# Side-chain changes in a minibinder against AMP nucleosidase

The starting design is a 76-residue helical minibinder that rests on AMP nucleosidase from Bacteroidales, mainly through its second helix. Structures and outcomes throughout are computed, not measured.

Target sequence: MTGKKALFFCAAASNIDPKYNQAAREAVRAACLCGYEIVSGGTIKGTMKVVSDTARECGAHVKGVLPRFMDGLEYPALDELVWTETMSARKEEMRAGISLAVALPGGIGTLDELAETCTLIRLHQIDAKMVIFNVGGFYDILEKLFDHYVETGMLDVPTRRKIIFVRTIEEFKAEL

Starting design: GASPAEMSEILRRLRELVEAYRRYRAERDRLGPDDAEAQDAADDGWEFIQAYLEIVQDDVGSEEARRRVAEILALA

Co-folded model of the target and the binder:
């Protein structure tokens, strides 16, 4: 049996609007109730801590992947902790075996991660869907950009259908 | 923000990452554009710097901390 793995991208910053962390808790709880193992960058910072805390509260398997240089920044209660020697290996290990990637509100690093994931989906390098949680309109502009890519022929419709923008926890649950 | 001891540790780690990046970049430049491993190592060194800065962004919020971070990054 292949387990279900959900990779979460989110903010490392600690001083963000509380509604983003609340949406993170709801999203992780919903994924856990559907039997997903939770994968993240595994640090003790920001929304990433909230993701790990919530997954632990739900009793889900929690995996974190960190480069060895970040020794001391890891979330302390991961069920699986993988250290990597390169950022490339970190990214590959985080994506290993996932069927779901979730982008929560975050900064430019979150955007980098979600864009790379979309590229890998387009190139058939991973078999997953990308769910972008548009909390309070945070990703409205990004959604317009992806629609523009389709309109101009820069993104194919089959790939765009695997990149799903949701606004509510109910819409998020429908994608699990 | 970070305590003085935490700030000193952050700046020390950042200097190490910048120094490592400079070495990888120099090796990339010496070996040329066709050496994929050297290109990957330099790219990886830069990504370590960016990932670390993202993780510590709340700890280096003061004007003086930002100035010192900028000085270290200028060495790259």
């Amino acid at each position: 049996m292949t387990g279900k793995k959900a990779l979460f991208f989110c903010a490392a910053a600690s001083n963000i609007d509380p509604k983003y962390n609340q949406a993170a808790r709801e999203a992780v709880r919903a994924a856990c109730l559907c039997g997903y193992e939770i994968v993240s960058g595994g640090t003790i910072k920001g929304t990433m801590k909230v993701v790990s805390d919530t997954a632990r509260e739900c009793g889900a398997h929690v995996k974190g992947v960190l480069p060895r240089f970040m020794d001391g920044l890891e979330y302390p209660a991961l069920d699986e902790l993988v250290w990597t020697e390169t950022m490339s290996a970190r990214k590959e290990e985080m994506r290993a075996g996932i069927s779901l990637a979730v982008a929560l509100p975050g900064g430019i690093g979150t955007l980098d991660e979600l864009a790379e994931t979309c590229t890998l989906i387009r190139l058939h390098q991973i078999d997953a869907k990308m769910v972008i949680f548009n909390v309070g309109g945070f990703y409205d502009i990004l959604e317009k950009l992806f629609d523009h890519y389709v309109e101009t022929g820069m993104l194919d419709v089959p790939t765009r259908r695997k990149i799903i923008f949701v606004r509510t926890i109910e819409e998020f649950k429908a994608e699990l | 923000g970070a305590s003085p001891a935490e700030m000193s540790e952050i700046l020390r780690r950042l200097r190490e990452l910048v120094e490592a990046y400079r070495r990888y970049r120099a090796e990339r430049d010496r070996l040329g554009p066709d050496d994929a491993e050297a290109q990957d190592a330099a790219d990886d060194g830069w990504e370590f710097i960016q990932a670390y800065l993202e993780i510590v962004q709340d700890d280096v919020g003061s004007e003086e901390a930002r100035r010192r971070v900028a000085e270290i990054l200028a060495l790259a």

On binder helix 2, D44, E47 and F48 lie against target M87, while Y52 and I55 meet the loop containing target F69, M70 and L73. Further along, Q57 and D58 reach the target's A13–S14 loop, and D59 pairs with target K45. Helix 1 brings R13 and L17 to target F69.

## 1. F48E

Against the starting design, F48E is predicted to bind better. On helix 2, the phenylalanine packs against target P67, T86 and M87, whereas the glutamate lies against F69. Binder D44 and I55 also lose some contacts, so the contacts alone do not explain the gain. F48E is carried forward.

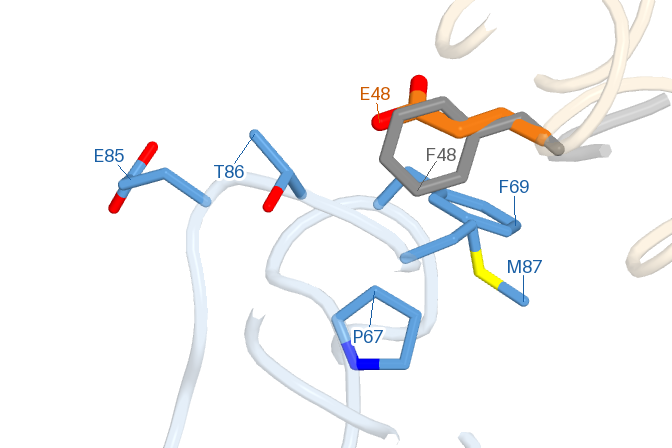
F48E beside target P67, F69, T86 and M87, with the old side chain gray, the new one orange and target residues blue. The close-ups each come from a single predicted structure, whose polar contacts are dashed; the discussion ignores those that don't recur across predictions.

## 2. L17M and D59E

All told, the L17M and D59E variant is predicted to bind far more weakly than the best design so far. Residue 17 still touches target F69, and residue 59 keeps its salt bridge to target K45. Elsewhere, binder R13 loses its hydrogen bond to the F69 backbone, and D44 exchanges packing on target T86 for a bond to S88. The longer side chains may shift the fit, but neither can be singled out.

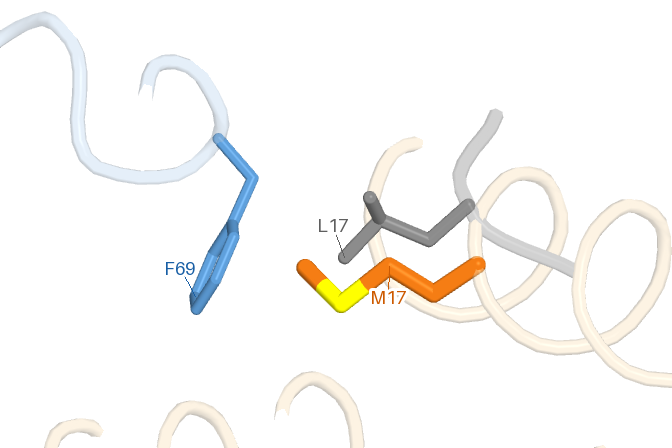
L17M beside target F69.

## 3. A51Y

Swap in A51Y and the modelled binder ends up much weaker. The alanine on helix 2 sits against target M87; with tyrosine, no reliable binding arrangement emerges. The ring may be hard to accommodate in these surroundings.

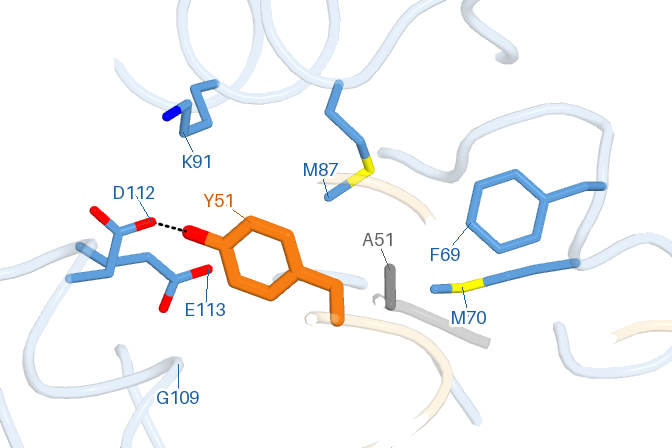
A51Y with target F69, M70, M87 and D112.

## 4. Q57M and D58V

With Q57M and D58V, the binder is expected to hold the target less avidly. Q57 only grazes target A12 and A13, and methionine finds no consistent contact. Valine at 58 touches target S14 but cannot reproduce the aspartate's hydrogen bond to its backbone, a plausible source of the loss.

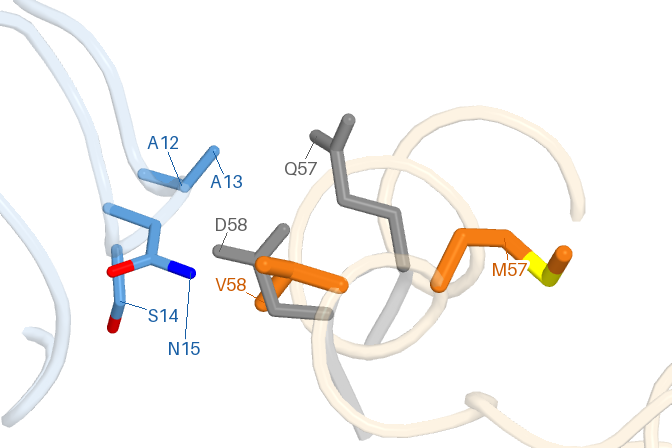
Q57M and D58V beside the target's A12–N15 loop.

## 5. Y52F and D58E

Adding Y52F and D58E should, by prediction, make binding much weaker. Beforehand, Y52 leans on target F69 and D58 bonds to the S14 backbone; afterwards, the binder cannot be placed with confidence. Either the missing hydroxyl or the longer acid could be responsible.

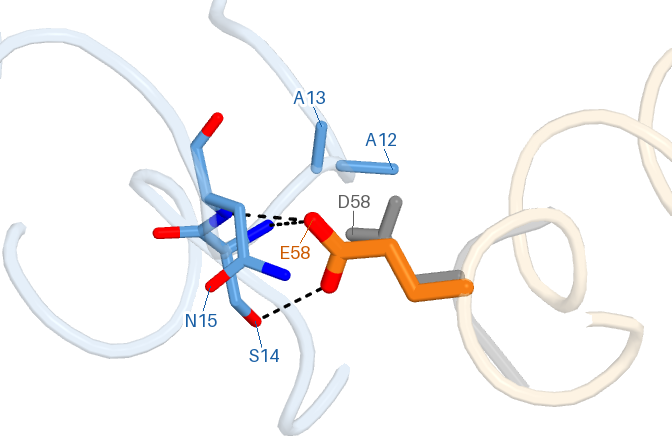
D58E beside the target's A12–N15 loop.

## 6. D44N and G45A

Relative to the best design so far, D44N with G45A gives better computed binding. Asparagine preserves the aspartate's packing on target T86 and hydrogen bond to the M87 backbone. Binder residue 45 has no lasting target contact in either form, and D58 gains a bond to the backbone of target N15. Alanine may steady helix 2, and removing a charge near target E85 may help, but the effects are not separated. Both mutations join F48E.

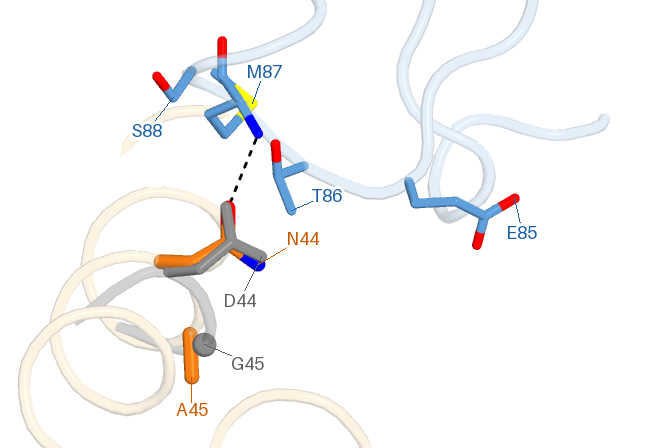
D44N and G45A near target E85, T86, M87 and S88.

## 7. Y52F and I55M

Overall, the Y52F and I55M variant is predicted to bind more weakly. Residue 52 stays on target F69, and methionine adds target A12 and L73 to the isoleucine's contacts with K45 and M70. However, binder R13 loses its bond to the F69 backbone, and Q57 leaves target A13. Touching more residues does not guarantee a better fit.

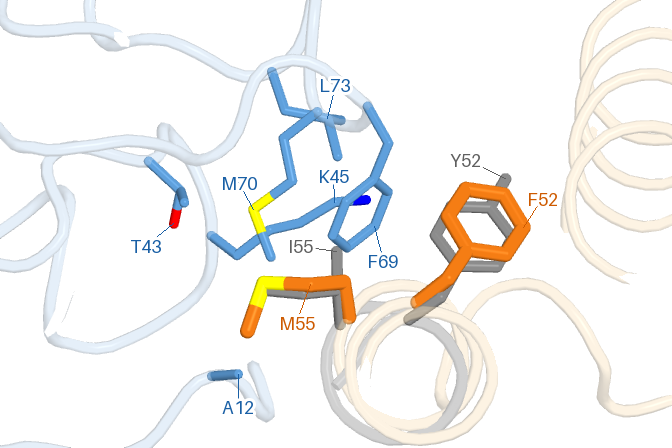
Y52F and I55M with target A12, K45, F69, M70 and L73.

## 8. A51Y

Put A51Y into the design that now carries D44N and G45A, and the predicted result is a far weaker binder. The tyrosine keeps the alanine's contact with target M87 and adds a hydrogen bond to D112. These apparently favorable contacts leave the loss unexplained.

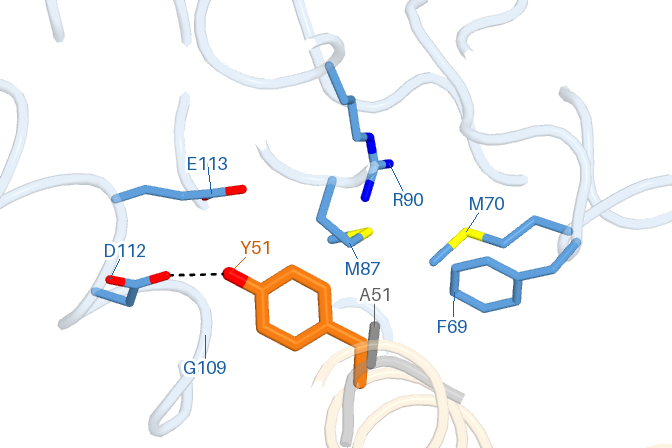
A51Y with target M87, R90 and D112.

## 9. L17F

With L17F, the model suggests much less avid binding. Both side chains pack against target F69 from helix 1, and binder D58 gains a hydrogen bond to target S14, so the contacts reveal no clear cause. Since L17M also appears in a much weaker candidate, this position may suit leucine's particular shape.

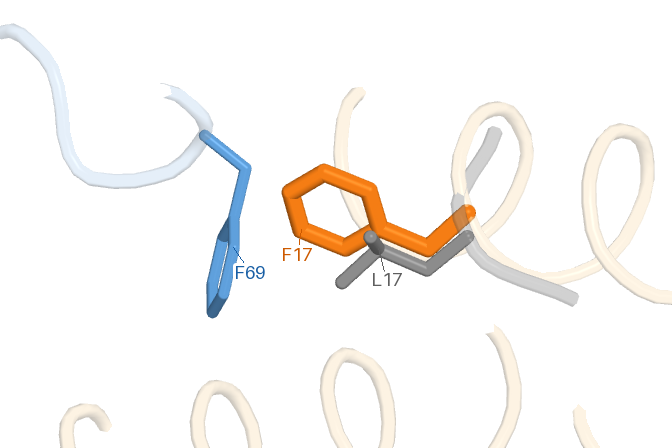
L17F beside target F69.

## 10. E54Q and D58S

Introducing E54Q and D58S is expected to weaken binding. On helix 2, E54 hydrogen-bonds to the backbone of target G109, whereas glutamine merely brushes A12, I108 and G109. Serine at 58 keeps the bond to target S14 but loses A13 and N15. Carboxylates accept hydrogen bonds from backbone amides well, which may explain why the neutral pair does worse.

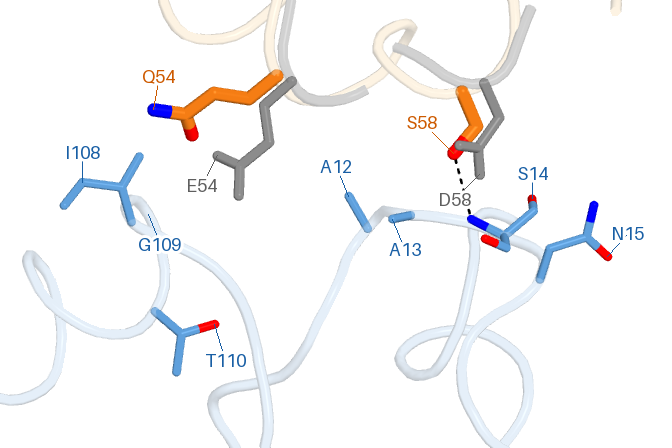
E54Q and D58S with target A13, S14, N15, I108 and G109.

## 11. A51Y and I55F

Compared with the best design so far, A51Y with I55F is predicted to bind better. Where alanine touches only target M87, tyrosine packs against M70, M87 and R90 and hydrogen-bonds to R90. Phenylalanine extends the isoleucine's contacts with target K45 and M70 to A12, T43 and L73, and its backbone bonds to K45. Binder R13 also reaches target L73, while D58 leaves A13.

A51Y alone is strongly unfavorable in the same background, so I55F makes the difference, perhaps by seating the helix so that the tyrosine meets R90 instead of D112. I55F is not tested alone, leaving the tyrosine's own contribution uncertain. Both mutations are carried forward.

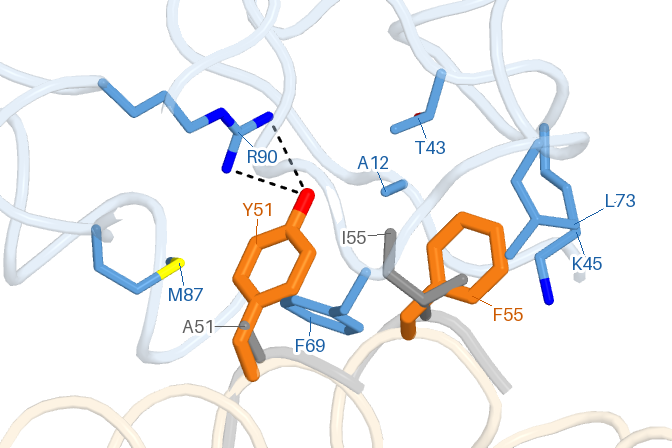
A51Y and I55F with target A12, T43, K45, L73, M87 and R90.

## 12. E48L and D58Y

On balance, the E48L and D58Y variant binds far more weakly in the prediction. Leucine touches target F69 and M87, as the glutamate now does. Tyrosine lies against target A13 and N15 but forfeits the aspartate's backbone hydrogen bonds. Binder E47 also loses its salt bridge to target K91, and Q57 its contact with A13. Greasier side chains seem not to repay the lost polar interactions.

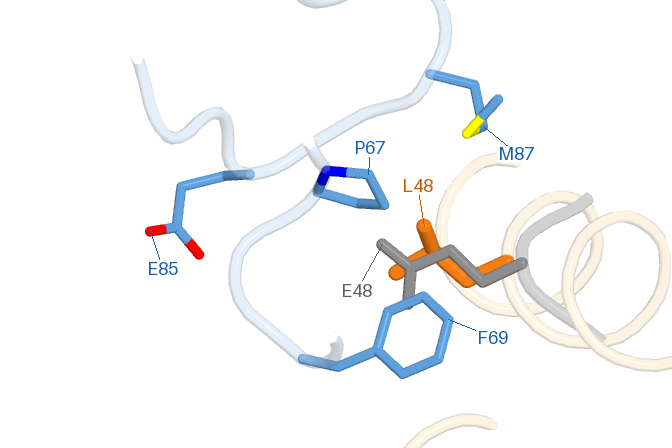
E48L with target P67, F69, E85 and M87.

## 13. Y51R and E54Y

Swap in Y51R and E54Y, and the binder is predicted to be much weaker, with no dependable placement on the target. The mutations remove the ring that meets target M70, M87 and R90 and the acid that bonds to G109. Arginine would also bring a positive charge close to R90, which may be repulsive.

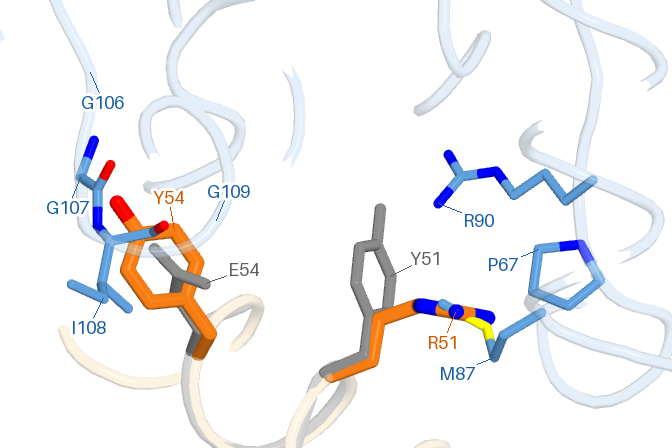
Y51R and E54Y laid onto the earlier design's pose, near target M87, R90 and G109.

## 14. E54R and F55I

With E54R and F55I, the computed hold on the target is far looser, and the binder's position becomes uncertain. Arginine cannot accept a backbone hydrogen bond from target G109. Isoleucine replaces the broadly packed phenylalanine and recreates the unfavorable pairing of Y51 with I55, so the loss need not come from E54R.

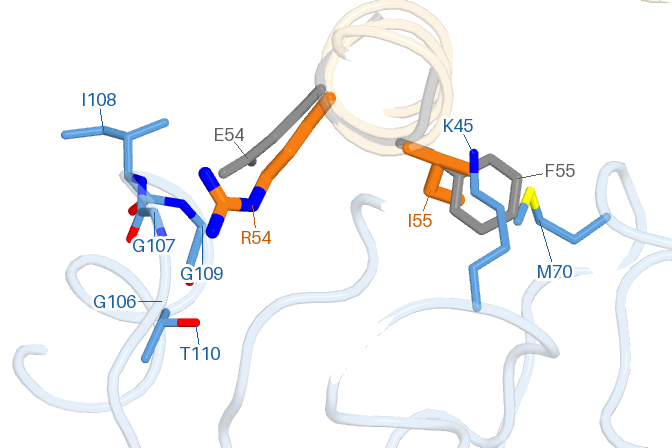
E54R and F55I laid onto the earlier design's pose, near target K45, M70 and G109.

## 15. E48D and Y51A

Adding E48D and Y51A is predicted to weaken binding greatly, leaving no well-defined complex. Aspartate shortens the side chain lying against target F69 and M87, and alanine removes the ring that reaches M70 and R90. Because they change together, this does not show whether F55 needs Y51.

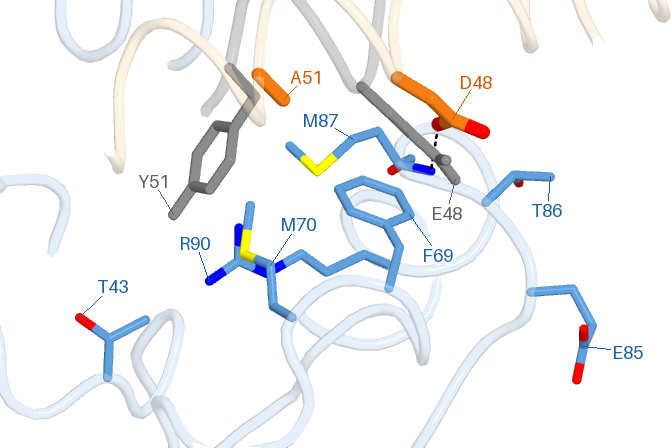
E48D and Y51A with target F69, M70, M87 and R90.

## 16. F55D

Set against the best design so far, F55D has far worse predicted binding and no convincing docked arrangement. The phenylalanine fills a largely nonpolar patch formed by target A12, T43, K45, M70 and L73. A small, charged aspartate probably cannot replace that packing, even with the positive K45 nearby.

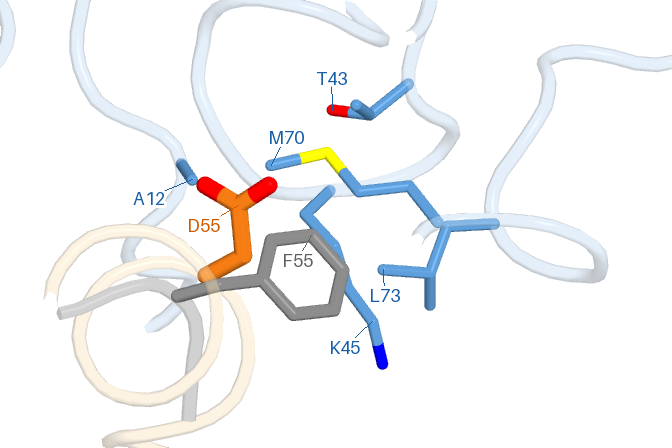
F55D with target A12, T43, K45, M70 and L73.

## 17. R13I and D59Y

All told, the R13I and D59Y variant is expected to bind more weakly. R13 hydrogen-bonds to the backbone of target F69 and D71 and touches L73, whereas isoleucine makes no persistent contact. Tyrosine at 59 trades the salt bridge with target K45 for packing. Binder Y51, Y52 and D58 gain some packing, but D58 loses target N15 and Q57 loses A13. The missing polar links probably outweigh the gains.

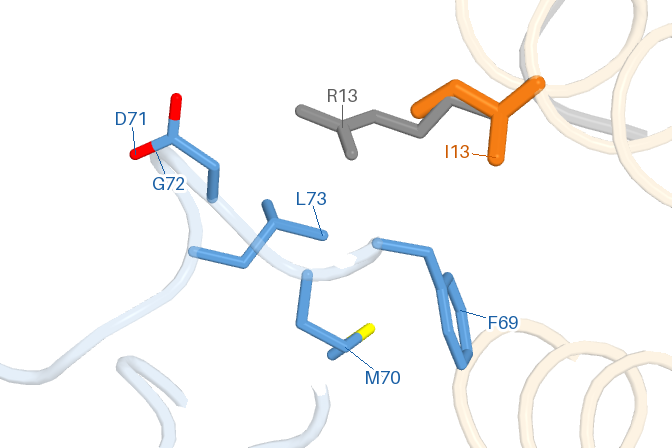
R13I beside the target's F69–L73 loop.

## 18. Q57R and D59N

Substitute Q57R and D59N, and the modelled binder ends up far weaker, without a trustworthy position on the target. Arginine replaces the glutamine touching target A13, and asparagine removes the charge paired with target K45. Both make this end of helix 2 more positive, which may suit that lysine poorly.

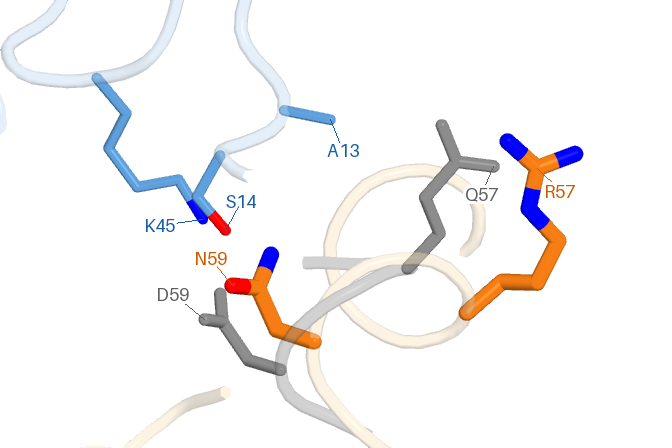
Q57R and D59N laid onto the earlier design's pose, near target A13, S14 and K45.

## What the target wants from a binder

The best design overall is candidate 11, carrying D44N, G45A, F48E, A51Y and I55F. It has a confidently modelled interface and is predicted to bind far better than the start.

Final design: GASPAEMSEILRRLRELVEAYRRYRAERDRLGPDDAEAQDAADNAWEEIQYYLEFVQDDVGSEEARRRVAEILALA

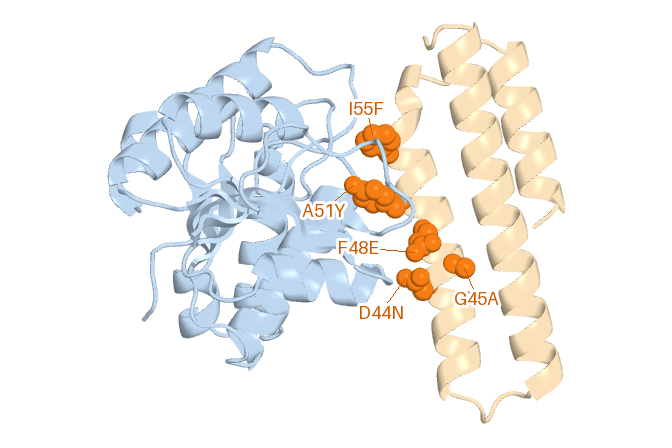
The final complex, with the target pale blue, the binder pale orange and side chains that differ from the start as orange spheres.

The predictions favor an aromatic center on helix 2: F55 against target A12, T43, K45, M70 and L73, together with Y51 against M70, M87 and R90. Target F69 is met by binder L17, Y52 and E48, with glutamate preferred to phenylalanine at 48.

Around this center, they favor polar side chains that engage exposed target backbone: R13 at F69 and D71, N44 at M87, E54 at G109, and D58 at S14 and N15. Binder E47 and D59 supply acids for target K91 and K45. Much of this evidence comes from paired mutations, so individual requirements remain inferences.

The predictions disfavor Y51 alongside I55, aspartate at 55 and phenylalanine at 17. Every candidate that replaces E54, D58 or D59 also fares worse, even when the charge is preserved, suggesting that reach and shape matter as well as chemical class.